Changes to a nanobody against an Alba-like domain protein

The target was the DNA/RNA-binding protein Alba-like domain-containing protein from the TACK group.

Target sequence: MVLIMKSVPIVYVGKKGMSFYLNVCLKLLEKGSHEIILEALGSNICKAVDVYNYLKYLFGHDTLDIEKVEIDMVEGETVRGLPKKVSRLRIHIIDRAKQAI

Starting nanobody, numbered sequentially along the chain: DVQLVESGGGSVQAGGSLRLSCAASGKTSDIFLMGWFRQAPGKEREGVAAGFVDTGYTYYADSVKGRFTVSLDNAENTVYLQMNSLKPEDTALYYCAAVKDDEDDPDGSSLIIYWGQGTQVTVSS

This is the structural model for those sequences.
Amino acid sequence: MVLIMKSVPIVYVGKKGMSFYLNVCLKLLEKGSHEIILEALGSNICKAVDVYNYLKYLFGHDTLDIEKVEIDMVEGETVRGLPKKVSRLRIHIIDRAKQAI
Amino acid sequence: DVQLVESGGGSVQAGGSLRLSCAASGKTSDIFLMGWFRQAPGKEREGVAAGFVDTGYTYYADSVKGRFTVSLDNAENTVYLQMNSLKPEDTALYYCAAVKDDEDDPDGSSLIIYWGQGTQVTVSS
Repeated sequence: MVLIMKSVPIVYVGKKGMSFYLNVCLKLLEKGSHEIILEALGSNICKAVDVYNYLKYLFGHDTLDIEKVEIDMVEGETVRGLPKKVSRLRIHIIDRAKQAI
Repeated sequence: DVQLVESGGGSVQAGGSLRLSCAASGKTSDIFLMGWFRQAPGKEREGVAAGFVDTGYTYYADSVKGRFTVSLDNAENTVYLQMNSLKPEDTALYYCAAVKDDEDDPDGSSLIIYWGQGTQVTVSS
């Protein structure tokens, strides 16, 4: 088994509106992705949780579930280039209807 | 604000067809998704089918794939749901929805969802 995360799409949740991230995720799911990783830093973490919730509860993907959540801290910079520590969230979303095994 | 006008609901026998339509009016220029949701008695509202305005990408719940077709007329801000091979399990109140980003949310994480009044679809065996 090859542990390559490049075959699992990662959606980096940032400053764009919800419509952008929902569109990306919905396209991935319709094309047959059975797993999507939502990754967000700092203040975008709430938006990443909202992306999952809208997909599951608003758009009727009842077979979506969270496989795992990863929480850590990474180094970033302020707008003036000073180092800072930033919280990171990764949500591993799976679609049990499209599970490969 | 957005106003949604639905039509096309009714009663049919199993195996029959219905076509729902929903026209949006008002501040429609930033709607990014239009679609259909349904709620049967004692169940939660679920998504049925939706279309993305910019890309034309469509989404279907697994229970309706191959039987239902959603289509959008962007010039008329109208979404349609063609329902074929209807089953008693499709009996529900069907809602049109239009979705846009909440431009007033400083975090950019909220949606505004406009709902129609709902139209009843009843499928008898």

All structures and outcomes here were computer predictions, and none was measured in a laboratory.

Candidate 1. Asp107Ser with Ile112Asn, both in the binder's CDR3, had a favorable predicted effect on binding. The starting design had no reliable placement on the target, whereas this one did. Ser107 only grazed target Lys47 and Asn112 made no lasting contact, so the contacts explained little, and neither change could take the credit alone. This design became the reference.

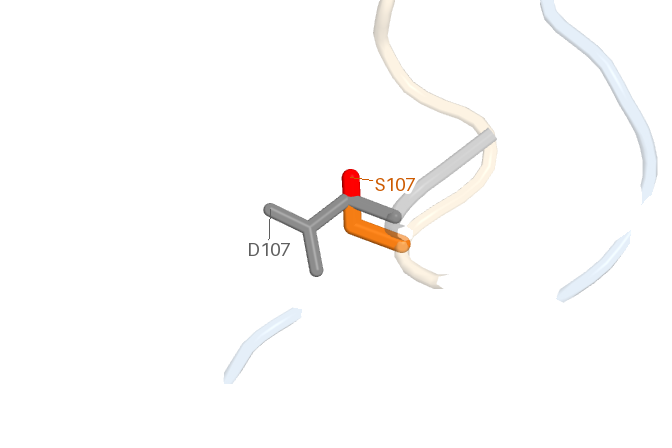
Asp107Ser is shown with no target residue near enough to draw; in the close-ups, old side chains are gray, new ones orange and target residues blue. Here and below, any dashes link polar atoms that lie close in one sampled model; a bond that most other predictions lack is treated as absent in the text.

Candidate 2. Asp54Lys, in CDR2, appeared to compromise predicted binding. Asp54 had made no consistent contact with the target, yet with lysine the binder could no longer be placed with confidence. The longer, oppositely charged side chain may have disturbed the loop or its surroundings, but no contact showed this. The change was dropped.

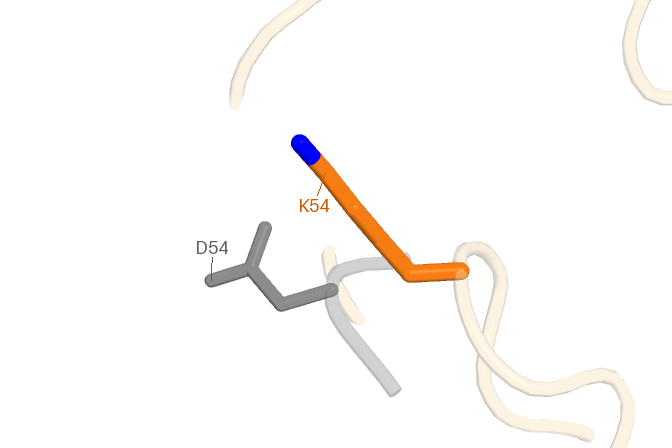
Asp54Lys is shown with no target residue close enough to appear.

Candidate 3. For Phe52His with Tyr59Phe, both in CDR2, predicted affinity fell relative to the reference. Binder Phe52 had rested on target Leu26, while binder Tyr59 had lain against target Phe59, Gly60 and His61 and hydrogen-bonded to the Gly60 backbone. The candidate had no dependable pose. Histidine made one ring more polar and phenylalanine removed the hydroxyl from the other, and either could have been responsible. Neither was kept.

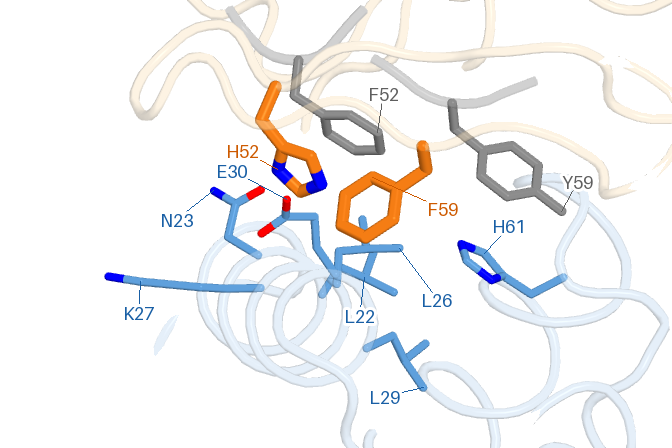
Phe52His and Tyr59Phe are shown with target residues including Leu22, Asn23, Leu26, Glu30 and His61.

Candidate 4. Ser109Val, in CDR3, was predicted to reduce binding. Serine had sat against target Lys47, and with valine the modelled arrangement became uncertain. A branched, bulkier side chain may have been hard to fit so close to the target's helix. Serine stayed.

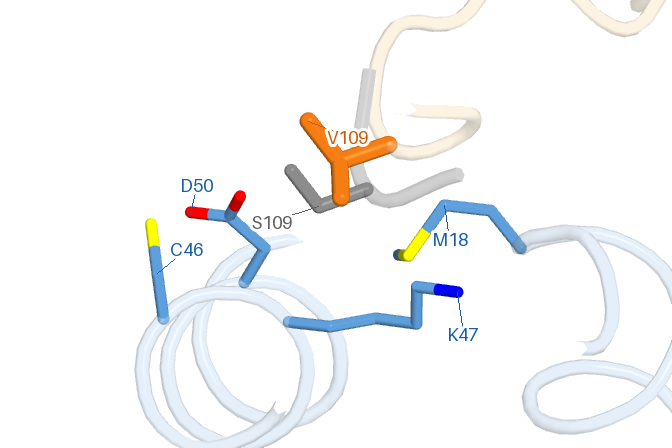
Ser109Val is shown beside target Met18, Cys46, Lys47 and Asp50.

Candidate 5. What Phe52Leu produced in the prediction was essentially unaltered binding. The CDR2 phenylalanine had touched target Leu26, and leucine kept that contact while also reaching Asn23. This suggested that a nonpolar side chain could serve here without being aromatic. The reference kept Phe52.

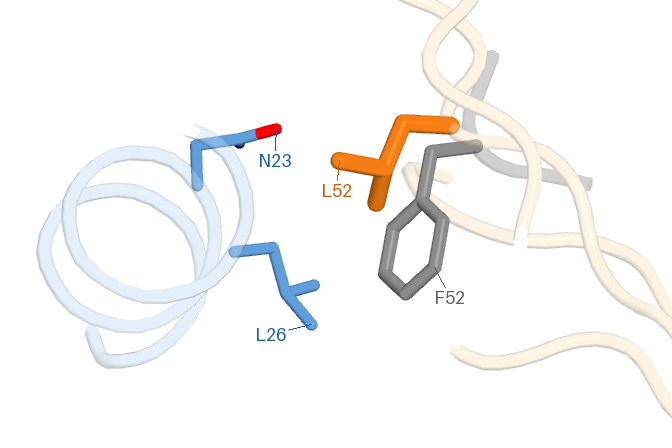
Phe52Leu is shown with target Asn23 and Leu26.

Candidate 6. Asp101Glu, in CDR3, left the binder's predicted hold on the target much tighter. Aspartate had touched target Gly17 and formed hydrogen bonds to the backbone of Met18 and Ser19 and to the Ser19 side chain. Glutamate showed only the bond to the Met18 backbone, so added contacts at this position could not explain the gain. These target residues begin a helix, where exposed backbone NH groups suit a carboxylate, and the extra methylene may have let the loop reach them more comfortably. This design became the reference.

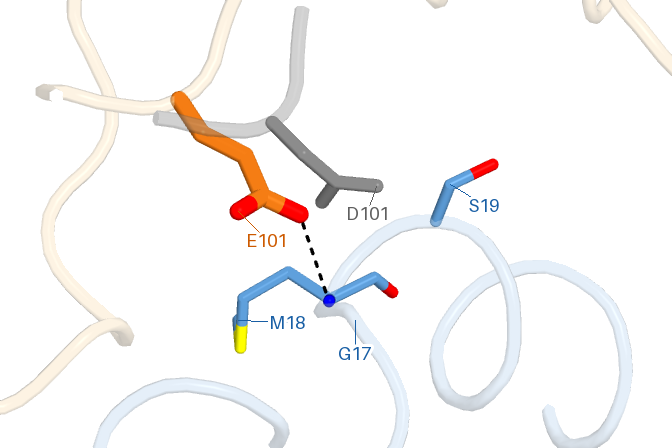
Asp101Glu is shown next to target Gly17, Met18 and Ser19.

Candidate 7. The predicted effect of Tyr59Leu, in CDR2, was unfavorable for binding. Like tyrosine, leucine lay against target Leu26 and Phe59, but it could not supply the hydrogen bond that tyrosine now made to the Phe59 backbone. Elsewhere, binder Tyr57 lost its bond to target Glu30, and binder Trp115 lost contact with target Tyr57. Nonpolar packing alone therefore seemed insufficient at this position, and tyrosine was retained.

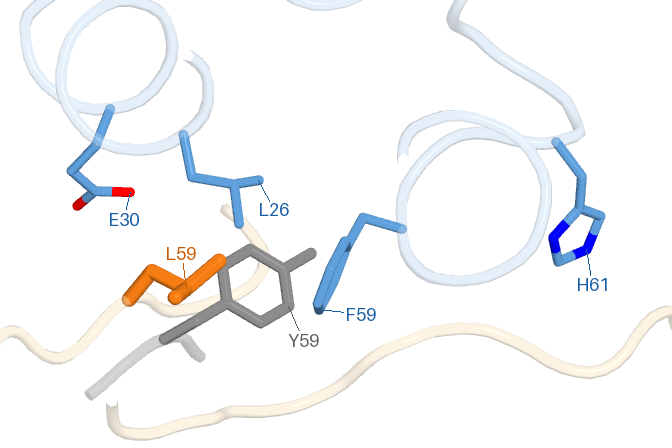
Tyr59Leu is shown with target Leu26, Glu30, Phe59 and His61.

Candidate 8. Leu111Phe, in CDR3, appeared to compromise predicted binding severely. Leucine had nestled against target Met18 and Tyr54, with its own backbone hydrogen-bonded to Tyr54. With phenylalanine, no convincing placement remained. Both residues are hydrophobic, so the likely problem was shape, with a large, rigid ring crowding a site that suited leucine. The change was discarded.

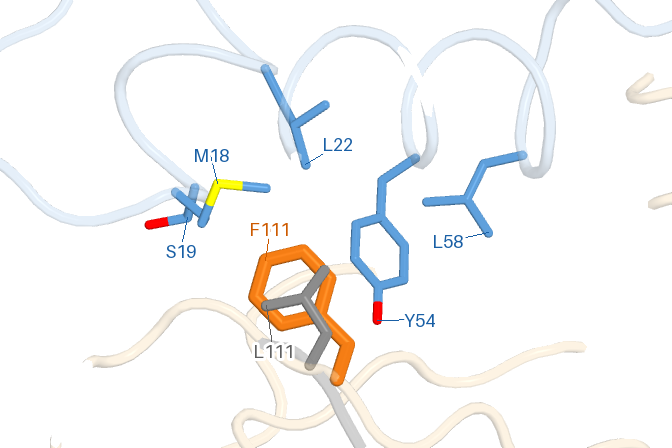
Leu111Phe is shown among target Met18, Ser19, Leu22, Tyr54 and Leu58.

Candidate 9. For Phe52Leu with Tyr57Gly, both in CDR2, computed affinity fell sharply. Phe52 had covered target Leu22, Asn23 and Leu26, but leucine reached only Asn23. Binder Tyr57 had lain along target Asn23, Leu26 and Lys27 and bonded to Glu30, whereas glycine held no contact. In CDR3, Glu101 gained contacts around the helix start, but Ser109 came away from target Met18 and Ile113 from target Tyr54. Since Phe52Leu alone had been neutral on an earlier reference, stripping the side chain from position 57 was the likelier cause. Both changes were dropped.

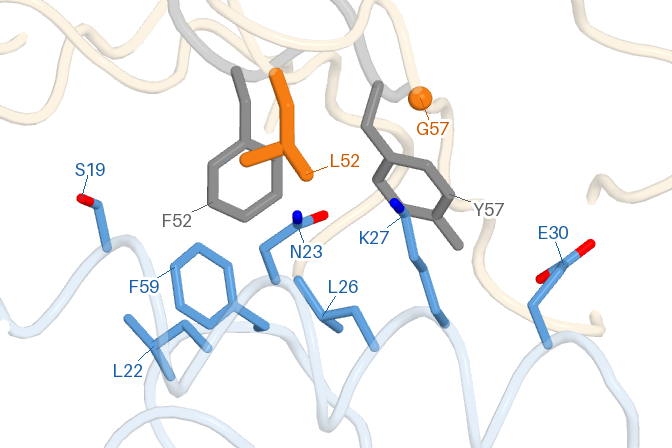
Phe52Leu and Tyr57Gly are shown with target residues including Leu22, Asn23, Leu26, Lys27 and Glu30.

Candidate 10. Tyr59Val in CDR2 with Gly108Tyr in CDR3 was predicted to reduce binding greatly. Binder Tyr59 had provided packing against target Leu26 and Phe59 and a bond to the Phe59 backbone, while Gly108 had just brushed target Met18 and Lys47. The candidate had no settled pose. Valine lacked tyrosine's reach and hydroxyl, and a ring in place of glycine may have crowded CDR3, but the effects could not be separated. The reference stood.

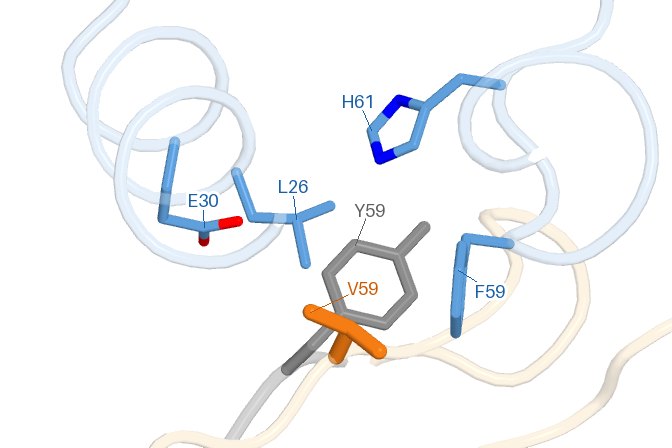
Tyr59Val is shown near target Leu26, Glu30, Phe59 and His61.

Candidate 11. What Leu33Ile in CDR1 and Ile113Thr in CDR3 produced together was far weaker predicted binding. Leu33 had met target Phe59, and Ile113 had rested on target Tyr54, Tyr57 and Leu58. Afterwards the binder's position was uncertain. One change moved a side-chain branch and the other introduced a smaller, polar residue, and either might have spoiled the fit to this hydrophobic surface. Neither was carried forward.

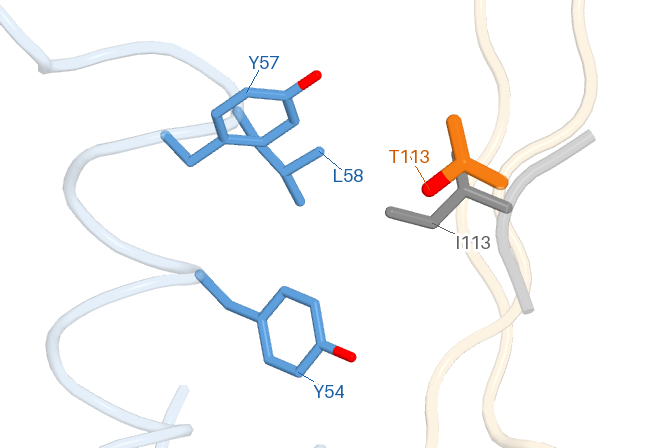
Ile113Thr is shown with target Tyr54, Tyr57 and Leu58.

Candidate 12. Asp54Asn, in CDR2, left the modelled hold on the target about as it was. Aspartate had grazed target Ser19, and asparagine made no regular contact. Nearby, binder Tyr57 gained a hydrogen bond to the target's Leu26 backbone, while binder Thr55 lost one to Asn23. The negative charge thus seemed dispensable, which pointed to lysine's length or positive charge as the trouble in candidate 2. Asp54 remained.

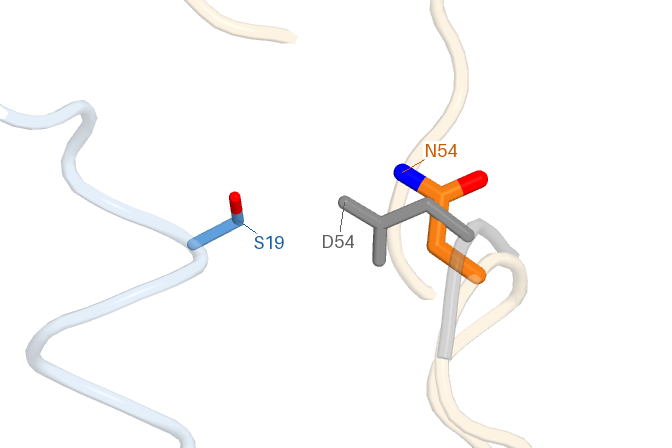
Asp54Asn is shown beside target Ser19.

Candidate 13. Tyr57Leu in CDR2 with Ser110Thr in CDR3 had a favorable predicted effect on binding. Leucine kept tyrosine's packing against target Asn23, Leu26 and Lys27 but gave up the hydrogen bond to Glu30. Ser110 had lightly touched target Asp50 and Tyr54, and threonine brushed only Tyr54. New contacts joined binder Phe52 to target Phe59, Thr55 to Asn23 and Glu101 to Gly17, while binder Ile113 left target Tyr54. Together with candidate 9, this suggested that packing mattered more than the hydrogen bond at position 57, although neither change was tested alone. Both entered the new reference.

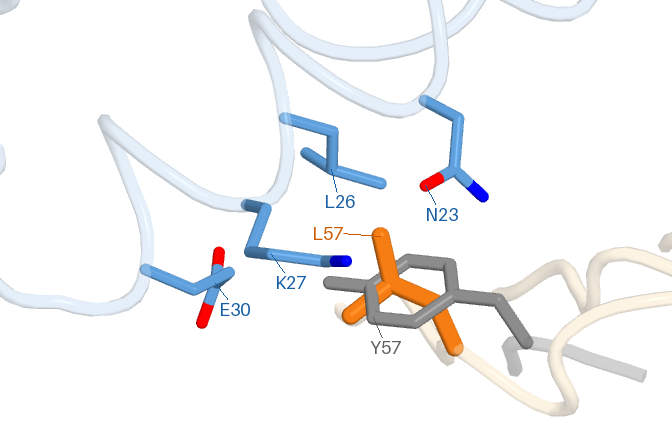
Tyr57Leu is shown against target Asn23, Leu26, Lys27 and Glu30.

Candidate 14. Ile31Val in CDR1 with Lys100Glu in CDR3 appeared neutral for predicted binding. Neither position had a persistent contact with the target before or after, which probably explained why even a charge reversal made little difference. The changes were not adopted.

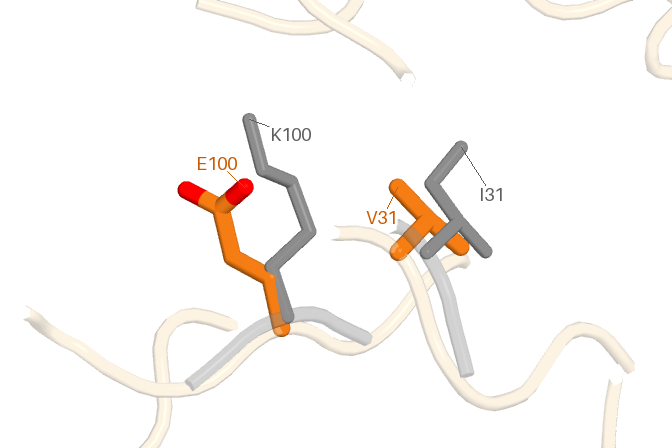
Ile31Val and Lys100Glu are shown with no target residue within drawing range.

Candidate 15. For Phe52Tyr in CDR2 with Ile113Arg in CDR3, predicted affinity fell steeply. Phe52 had fitted against target Leu22, Asn23 and Phe59, and Ile113 against target Tyr57. The candidate could not be positioned reliably. Burying either a new hydroxyl or a long, charged side chain on these largely nonpolar surfaces could have been costly. Both changes were set aside.

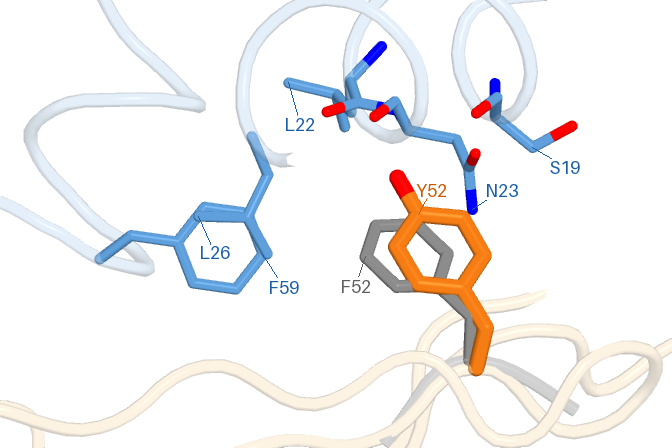
Phe52Tyr, laid onto the earlier design's pose, is shown with target Ser19, Leu22, Asn23, Leu26 and Phe59.

Candidate 16. Thr58Gln in CDR2 with Ser109Ala in CDR3 was predicted to do little to binding. Threonine had skimmed target Leu26, and glutamine skimmed both Leu26 and Glu30. Alanine stayed against target Lys47 and Asp50 but lost serine's contact with Met18 and its hydrogen bond to Asp50. New bonds from the binder's backbone, Ser107 to target Lys47 and Gly108 to the Met18 backbone, may have compensated. Given the earlier valine result, small size seemed more important than the hydroxyl at position 109. The reference was unchanged.

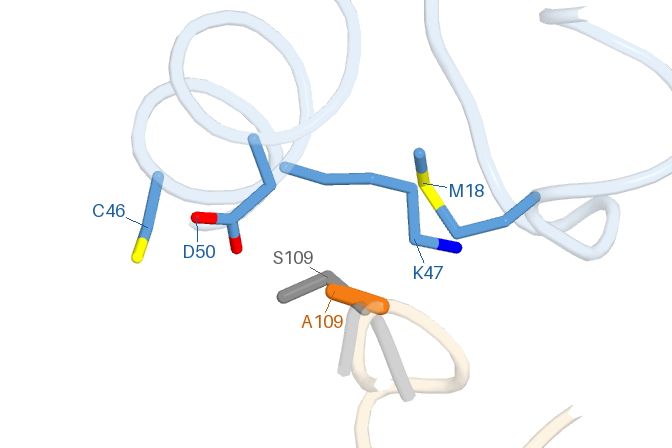
Ser109Ala is shown with target Met18, Cys46, Lys47 and Asp50.

Candidate 17. What Val53Lys in CDR2 and Glu101Leu in CDR3 produced was weaker computed binding. Position 53 had no stable target contact with either side chain. Glu101 had touched target Gly17 and hydrogen-bonded to the backbone of Met18 and Ser19, whereas leucine merely grazed the latter two. The binder's Ser107 and Gly108 gained the same backbone bonds as in candidate 16, and Ser109 lost contact with target Met18. Loss of the carboxylate at the helix start was the more evident explanation, though an indirect effect of Lys53 could not be excluded. Neither change was kept.

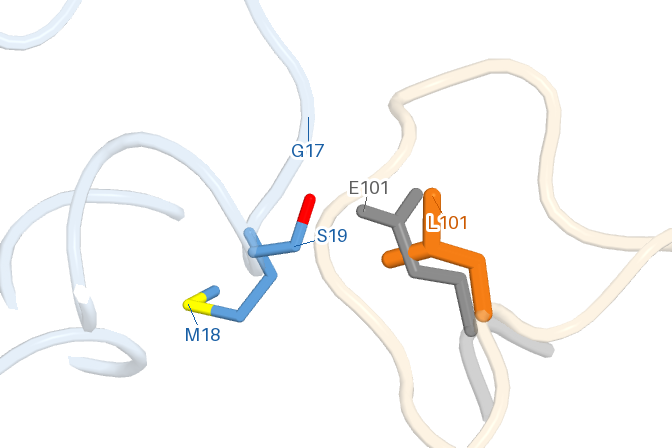
Glu101Leu is shown next to target Gly17, Met18 and Ser19.

The best design overall was candidate 13, which carried Tyr57Leu, Asp101Glu, Asp107Ser, Ser110Thr and Ile112Asn. It was predicted to bind far better than the starting design, with moderate confidence in the modelled interface.

Final sequence: DVQLVESGGGSVQAGGSLRLSCAASGKTSDIFLMGWFRQAPGKEREGVAAGFVDTGLTYYADSVKGRFTVSLDNAENTVYLQMNSLKPEDTALYYCAAVKEDEDDPSGSTLNIYWGQGTQVTVSS

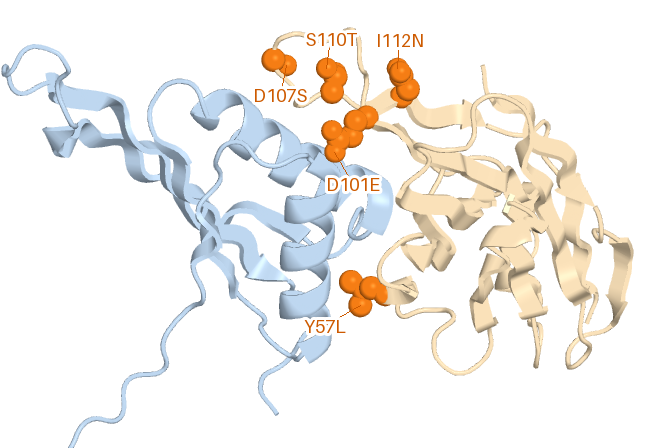
The final complex is shown with the target in pale blue, the binder in pale orange and the side chains that differ from the start as orange spheres.

The predictions favored a binder that covered the target's hydrophobic helical surfaces and added a few well-placed polar groups. In CDR2, they favored a nonpolar residue at position 52, phenylalanine or leucine, and a side chain such as leucine at 57 to lie along target Asn23, Leu26 and Lys27. Tyrosine suited binder position 59, where it both packed against target Leu26 and Phe59 and bonded to the backbone. In CDR3, they favored glutamate at 101 for the backbone of target Met18 and Ser19, a small residue at 109 beside Lys47 and Asp50, and leucine at 111 against Met18 and Tyr54. Binder Leu33 and Ile113, changed only in combinations, supplied further nonpolar contact with target Phe59 and Tyr57, respectively. The binder's Phe32, Phe37, Thr55 and Trp115 also touched the target but were never varied.

The clearest things to avoid in the predictions were lysine at binder position 54, leucine at 59, valine at 109 and phenylalanine at 111. Paired changes also cautioned against glycine at 57, leucine at 101, a bulky residue at 108, and polar or charged replacements at 52 and 113. Like charges remained close in the final model, binder Glu46 near target Asp62 and binder Lys65 near target Lys98, and whether relieving them would help was not tested.